# Substitutions in a minibinder against a UBC core domain-containing protein

The target is a UBC core domain-containing protein from Eutrema salsugineum.

Target sequence: MAAARLRQVEYSSLVDPILKKSIWSATVSGKILPVPDPDDICIPAEVRDLNIMPPKAKRPSGRPTTKRKLSAGEYPQKKLITAKVTYFLNMYSAKVISLQLKEVERKNSPCFSTGPVGEDLYHWEAIITGPKGSPYENGVFKVDIHFPLDYPFAPPRVMFKTKVYHPNVNTYGNIFLKMLNPTHFRTNNSINDVLTEIHQMFTAPQIGEGHFFVEEIARIYVEDRAAFETTALAWTVEHAGGS

Starting binder: MSYQEIIFEHKDEMLPDPKELKRLIQELLEEYRKDPGSRRFKSSEYERLKRIAEDLEEIIEELENNQ

Predicted structure:
Amino acid sequence: MAAARLRQVEYSSLVDPILKKSIWSATVSGKILPVPDPDDICIPAEVRDLNIMPPKAKRPSGRPTTKRKLSAGEYPQKKLITAKVTYFLNMYSAKVISLQLKEVERKNSPCFSTGPVGEDLYHWEAIITGPKGSPYENGVFKVDIHFPLDYPFAPPRVMFKTKVYHPNVNTYGNIFLKMLNPTHFRTNNSINDVLTEIHQMFTAPQIGEGHFFVEEIARIYVEDRAAFETTALAWTVEHAGGS
Amino acid sequence: MSYQEIIFEHKDEMLPDPKELKRLIQELLEEYRKDPGSRRFKSSEYERLKRIAEDLEEIIEELENNQ
Repeated sequence: MAAARLRQVEYSSLVDPILKKSIWSATVSGKILPVPDPDDICIPAEVRDLNIMPPKAKRPSGRPTTKRKLSAGEYPQKKLITAKVTYFLNMYSAKVISLQLKEVERKNSPCFSTGPVGEDLYHWEAIITGPKGSPYENGVFKVDIHFPLDYPFAPPRVMFKTKVYHPNVNTYGNIFLKMLNPTHFRTNNSINDVLTEIHQMFTAPQIGEGHFFVEEIARIYVEDRAAFETTALAWTVEHAGGS
Repeated sequence: MSYQEIIFEHKDEMLPDPKELKRLIQELLEEYRKDPGSRRFKSSEYERLKRIAEDLEEIIEELENNQ
């Protein structure tokens, strides 16, 4: 079903880069951008021209005569390749993010909701509900999500906006999960997987060997669970008051 | 849905071919290696691109193994 629906999207409209310049600019700048449709994806003229233009075909014979510094021809070659890589990484990123939005909508998890803030495809907000039977129960926890321009080759930056008393969350809302660590993040982790793991984190703190955590909170969690749960509940009532 | 699953389910769409993207990145990495300043002080951009190329290689191998 999902593959058949996605195949209905047409690829043939990529030849009009002017019509889609605003999408490209907004994507590169991190501004709000509608979910791109394959028909709306375009290749900027400078990238298309690189595929047609010979790479400094006269470079060996057209070498700058004035200085051994990189000539305009040599310098534009590196800049053009950089722009092409940047463009394709951003296209990849935007399409992956768009498809992951469709995934979260299709799966419709009861544990969280998420989506772009306004029209900014690269900035999402999530609402995670505290697990039932935990001190976080009935809590409404806001999470801020920023995708890098090279997503999914780098993890999203995910931070709690709601204050949380938990061993894997610091006072700034930074989340210490192995999955979100740049050295451990895998390209096959979707944002749905990330939010699912954050929800599971509430009742399964990652405080074992090889994990990062807030030491004082982790100590209380291990040594005085009742005090931990009392504080976590108090913070939930005070800061996540959607009960 | 993983990135690899997304690529597999949408291989007919206008996503950059992982092989072509890897080739472009390798071409850019070669330009970095030609620049003496880059060699003297390893850039975080060079290492980032190198990692992306490695990730793309894994994706390509996975796609080829699932044919």

All structures and binding effects described here come from computation rather than experiment.

## Step 1: L56E

Leu56, in the binder's second helix, rests against target Phe153. With glutamate in its place, the modelled interface deteriorates severely. No reliable bound arrangement emerges, possibly because a carboxylate is costly to bury beside an aromatic ring. The starting design remains the reference, the best design so far.

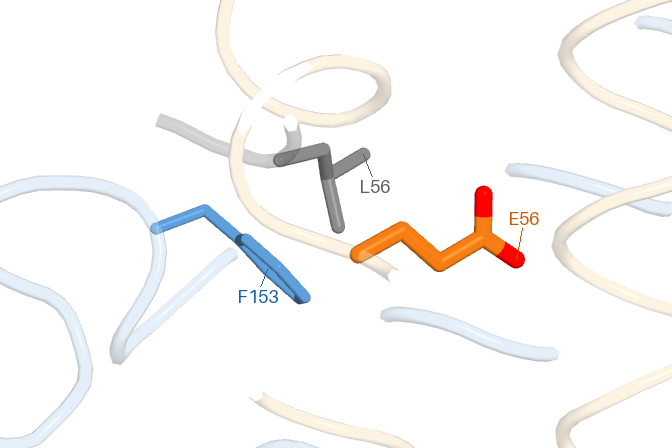
L56E beside target Phe153, with the old side chain gray, the new one orange and target residues blue. These views use one predicted model apiece and draw its polar contacts as dashes; a bond that most other predictions lack is treated as absent in the text.

## Step 2: Q4K

Gln4, in the binder's first helix, only grazes target Thr187 and Asn188. Predicted binding is essentially unchanged by lysine. The binder shifts and Lys4 finds no lasting partner, suggesting that this side chain contributes little. The substitution is not kept.

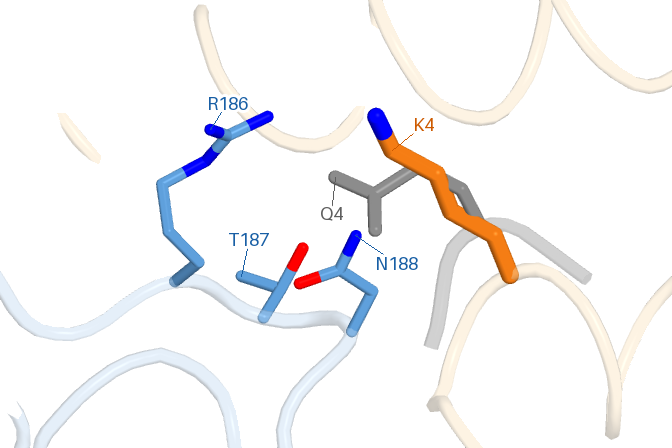
Q4K near target Arg186, Thr187 and Asn188.

## Step 3: L21Q

Binder Leu21, in the first helix, sits against Phe88, Leu89 and Tyr92 of a target helix. Glutamine is predicted to be strongly deleterious, and the binder can no longer be placed with confidence. A polar amide is probably a poor match for this hydrophobic patch. The reference stands.

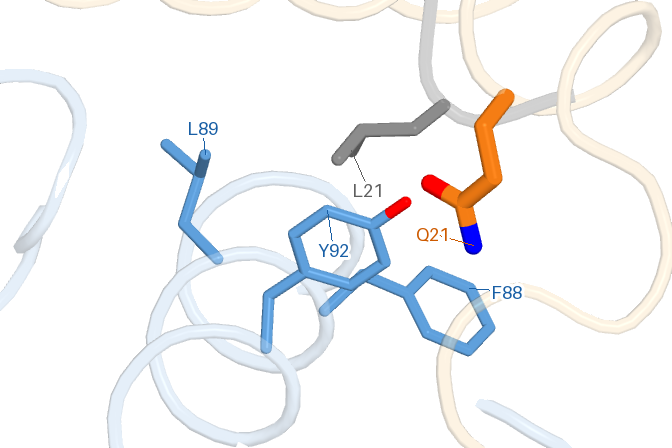
L21Q, laid onto the earlier pose, with target Phe88, Leu89 and Tyr92.

## Step 4: I6V/R48M/I52K

Binder Ile6 touches target Leu99. In the binder's second helix, Arg48 forms a salt bridge with target Asp150, and Ile52 contacts target Leu89 and Phe153. Together, the substitutions reduce predicted binding and are discarded.

In the shifted complex, Val6 still reaches Leu99, Met48 has no steady partner, and Lys52 takes over the bridge to Asp150 while touching Leu89 and Phe153. Moving the charge next to hydrophobic residues may be unfavorable, but no single substitution can be blamed.

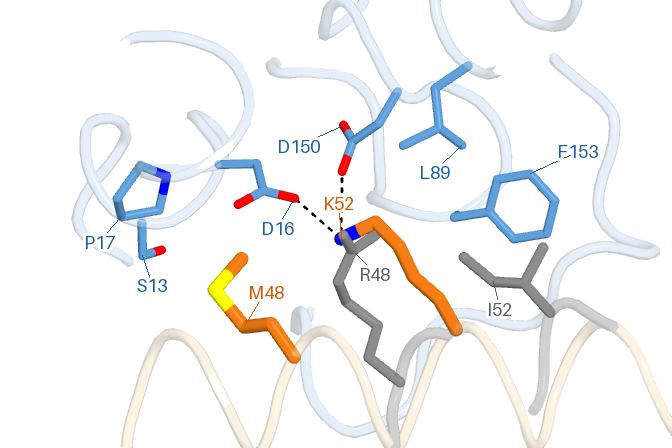
I52K and R48M, with target residues including Leu89, Asp150 and Phe153.

## Step 5: E27G

Glu27, in the binder's first helix, lies against target Ile81. The modelled interface deteriorates with glycine, so the reference is retained. The contact disappears and the binder moves. Glycine offers no side chain to cover Ile81 and may also destabilize the helix.

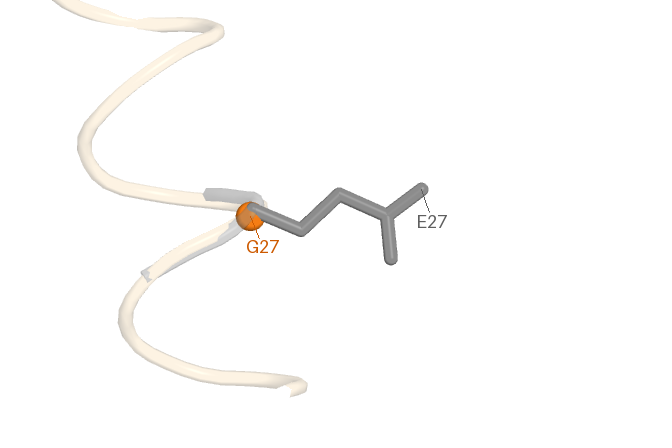
E27G, with the old binder laid onto the new pose and no target residue near enough to draw.

## Step 6: P18N

Pro18, in the binder's first helix, makes only marginal contact with target Tyr92. Asparagine is predicted to be beneficial, and this variant becomes the reference.

Asn18 lies against Tyr92 and hydrogen bonds to it, which proline's side chain cannot do. The binder also resettles: its Tyr3 gains target Asn188 and Ser190, and its Ile6 gains target Glu103, while its Pro16 leaves target Phe88 and its Ile52 leaves target Leu89. Both the new bond and the repositioning may contribute.

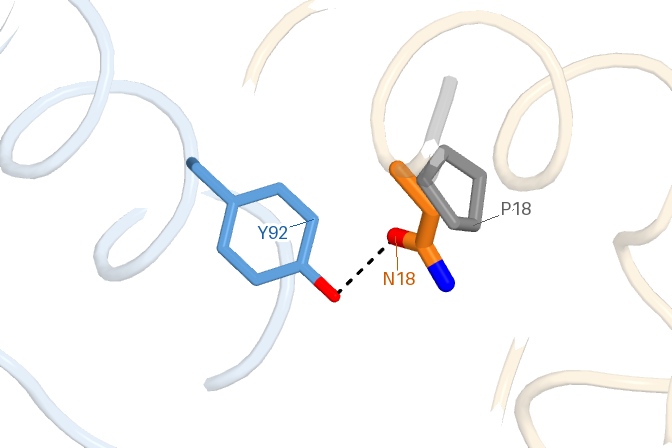
P18N beside target Tyr92, with the old binder laid onto the new pose.

## Step 7: M1D

The binder's N-terminal Met1 touches target Glu103. Aspartate leaves predicted binding about the same and is not adopted. After a shift, Asp1 hydrogen bonds to target Asn188, and binder Ser2 to target Glu103 and Asp193. The terminus appears to trade one workable arrangement for another.

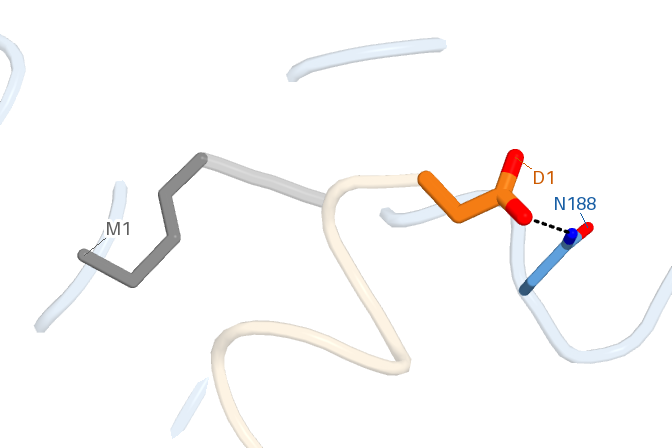
M1D near target Asn188, with the old binder laid onto the new pose.

## Step 8: R23M

Arg23, in the binder's first helix, has no persistent contact with the target. Methionine is predicted to be neutral. It makes none either, which probably explains the tolerance, although a few contacts elsewhere lapse. The reference keeps arginine.

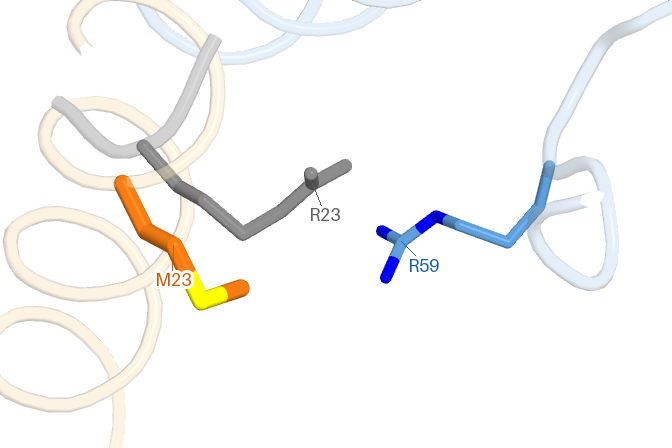
R23M with target Arg59.

## Step 9: Q4N/D17A/L21E

Binder Gln4 now touches target Asn188. Binder Asp17 meets target Phe88 and Tyr92 and pairs with Lys95, while binder Leu21 contacts target Phe88, Leu89, Tyr92 and Phe153. Predicted binding is sharply reduced by the combination, which is dropped.

Asn4 stays against Asn188, with a backbone hydrogen bond, but Ala17 loses the salt bridge and both aromatic contacts. Glu21 keeps Phe88 and Leu89, hydrogen bonding to the latter's backbone, but loses Tyr92 and Phe153. Step 3 makes a charge in this patch a likely cause, though the loss of Asp17 may also matter.

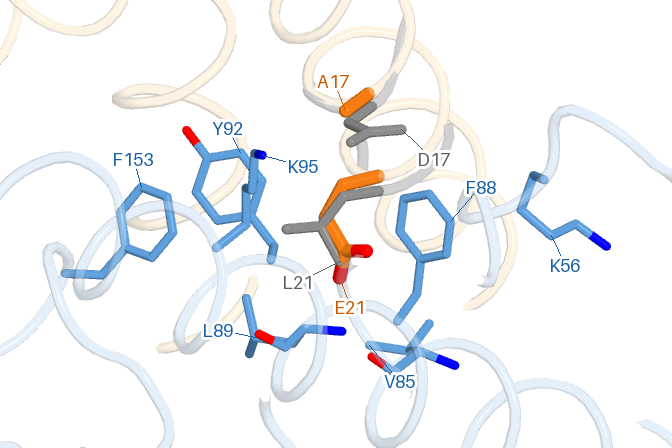
L21E and D17A, with target residues including Phe88, Leu89, Tyr92, Lys95 and Phe153.

## Step 10: Y3L/E20R/D35E

Binder Tyr3 hydrogen bonds to target Tyr92 and nestles among target Val96, Pro152 and loop residues 187–190. Binder Glu20 touches target Phe88, and Asp35, in the binder's connecting loop, pairs with target Lys78. The modelled interface improves, and all three substitutions enter the reference.

Leu3 gives up the Tyr92 bond, Thr187 and Asn189, but adds target Gln100 and preserves a backbone-to-backbone hydrogen bond with Asn188. Arg20 still touches Phe88, and Glu35 maintains the salt bridge. Leucine may fit its site better, or arginine may suit the aromatic ring, but their effects cannot be separated.

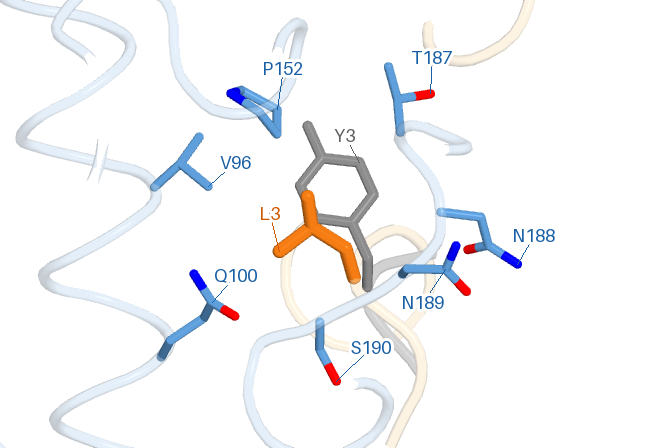
Y3L among target Val96, Gln100, Pro152 and residues Thr187 to Ser190.

## Step 11: L21Y

Binder Leu21 lies against target Phe88, Leu89 and Tyr92 in the new reference. Tyrosine reduces predicted binding and is not retained. It keeps those neighbors and adds target Phe153, so lost contacts are not the explanation. Its rigid ring or polar hydroxyl may fit less well than leucine.

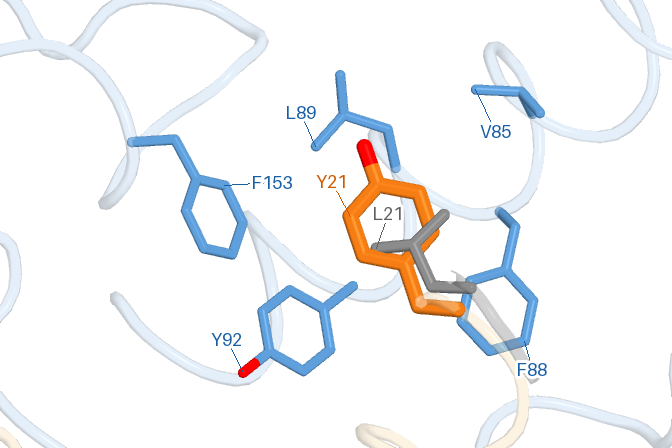
L21Y with target Val85, Phe88, Leu89, Tyr92 and Phe153.

## Step 12: L56A

Binder Leu56 still contacts target Phe153. Shortening it to alanine is predicted to be neutral, and the reference stays. Ala56 scarcely reaches the ring, but binder Leu21 now does, perhaps compensating. This suggests that the penalty in step 1 comes from adding charge more than from removing leucine.

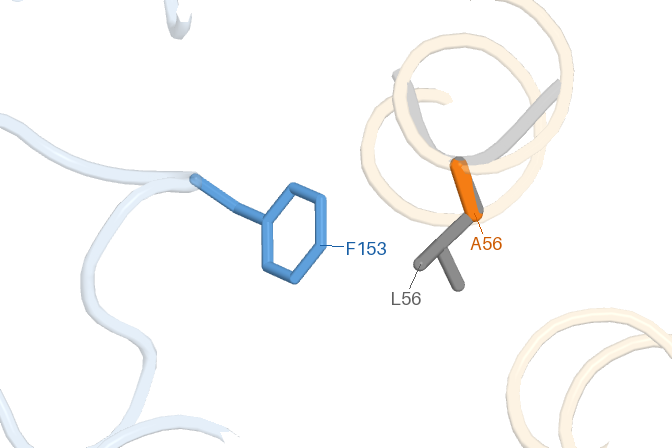
L56A beside target Phe153, with the old binder laid onto the new pose.

## Step 13: H10Q

His10, in the binder's first helix, leans on target Leu99. With glutamine the modelled interface deteriorates, so histidine stays. Gln10 keeps Leu99 and adds a hydrogen bond to target Arg106, but binder Met1 loses target Glu103 and Ser190, and binder Leu3 loses target Val96. The disturbance at the N-terminus may outweigh the new bond.

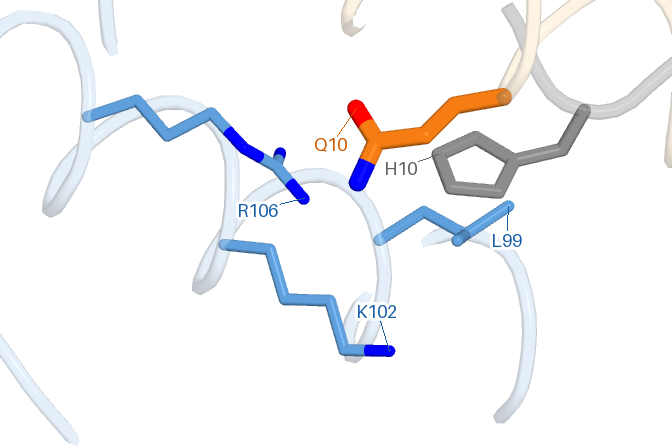
H10Q with target Leu99, Lys102 and Arg106.

## Step 14: Y32K

Tyr32, near the end of the binder's first helix, lies against target Lys78. Lysine is predicted to be highly deleterious and is discarded. Lys32 has no steady partner, the binder shifts, and its Glu31 also loses Lys78. Replacing an aromatic surface with a like charge plausibly repels the target lysine.

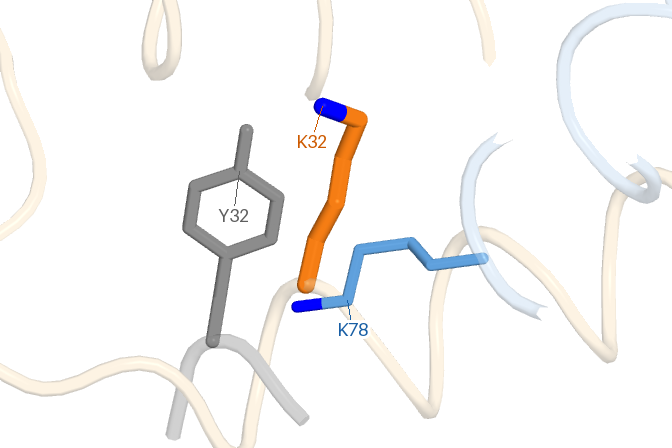
Y32K near target Lys78.

## Step 15: I59Q

Ile59, in the binder's second helix, just brushes target Tyr92. Predicted binding is effectively unchanged with glutamine, and the reference holds. Gln59 hydrogen bonds to Tyr92, but the cost of stripping water from the amide, or lost contacts with target Lys84 and Asn188, may cancel the benefit.

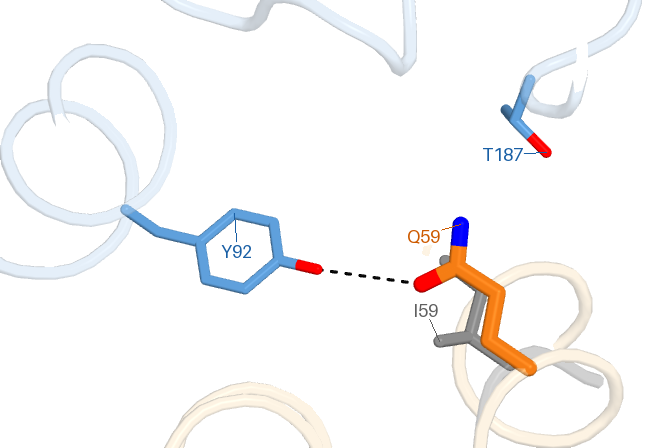
I59Q with target Tyr92 and Thr187.

## Step 16: H10Q/L21I/D55L

Binder His10 contacts target Leu99, binder Leu21 meets target Phe88, Leu89 and Tyr92, and binder Asp55 touches target Phe153 and Thr187. Predicted binding is reduced, and the set is not carried forward. Each replacement keeps the same partners, so the contacts do not explain the decline. H10Q is predicted to be deleterious alone and may account for it, leaving the separate effects of L21I and D55L unknown.

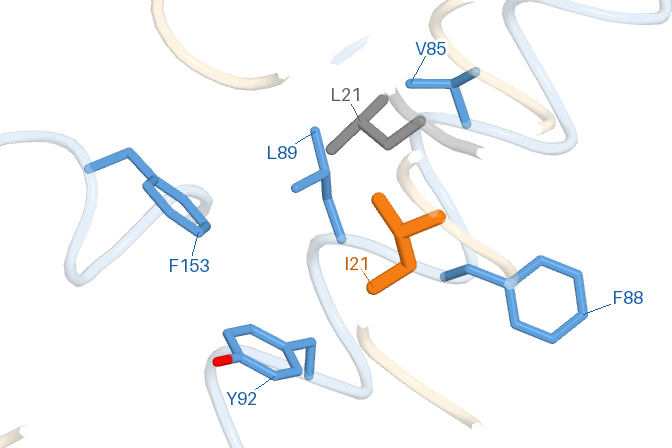
L21I with target Val85, Phe88, Leu89, Tyr92 and Phe153.

## The resulting design

The best design overall is the reference from step 10. It carries Y3L/P18N/E20R/D35E, and its predicted binding is greatly improved over the start, with a confidently modelled interface.

Final binder: MSLQEIIFEHKDEMLPDNKRLKRLIQELLEEYRKEPGSRRFKSSEYERLKRIAEDLEEIIEELENNQ

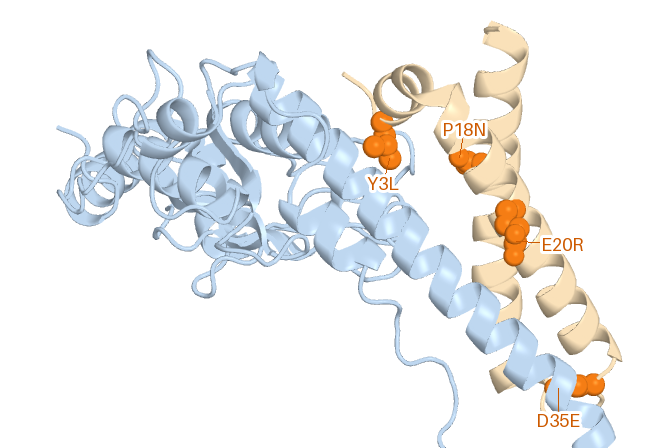
The final complex, with the target pale blue, the binder pale orange and side chains that differ from the start as orange spheres.

## What the target asks of a binder

The predictions favor a long binder helix that covers the target's Ile81, Val85, Phe88, Leu89 and Tyr92, largely through binder Leu21, Leu24, Ile25 and Leu28. Leucine is the best residue tried at position 21, where glutamine and tyrosine each fare worse. Nearby, Asn18 supplies a favored polar partner for target Tyr92.

At the binder's N-terminal end, the preferred model has Leu3 between target Val96 and Pro152, its backbone bonded to target Asn188, and His10 against target Leu99. Farther along, it has Glu27 against target Ile81, and aromatic Tyr32 and acidic Glu35 beside target Lys78. The second helix covers target Phe153 with binder Ile52, Asp55 and Leu56, the last of which can shrink to alanine. Salt bridges to target Lys95 and Asp150 complete the interface, though their individual value is untested.

The predictions argue against polar or charged residues at binder position 21, glutamate at 56, lysine at 32, glycine at 27 and glutamine at 10. Positions 1, 4, 23 and 59 tolerate the single substitutions tried, and an added hydrogen bond does not by itself ensure better predicted binding.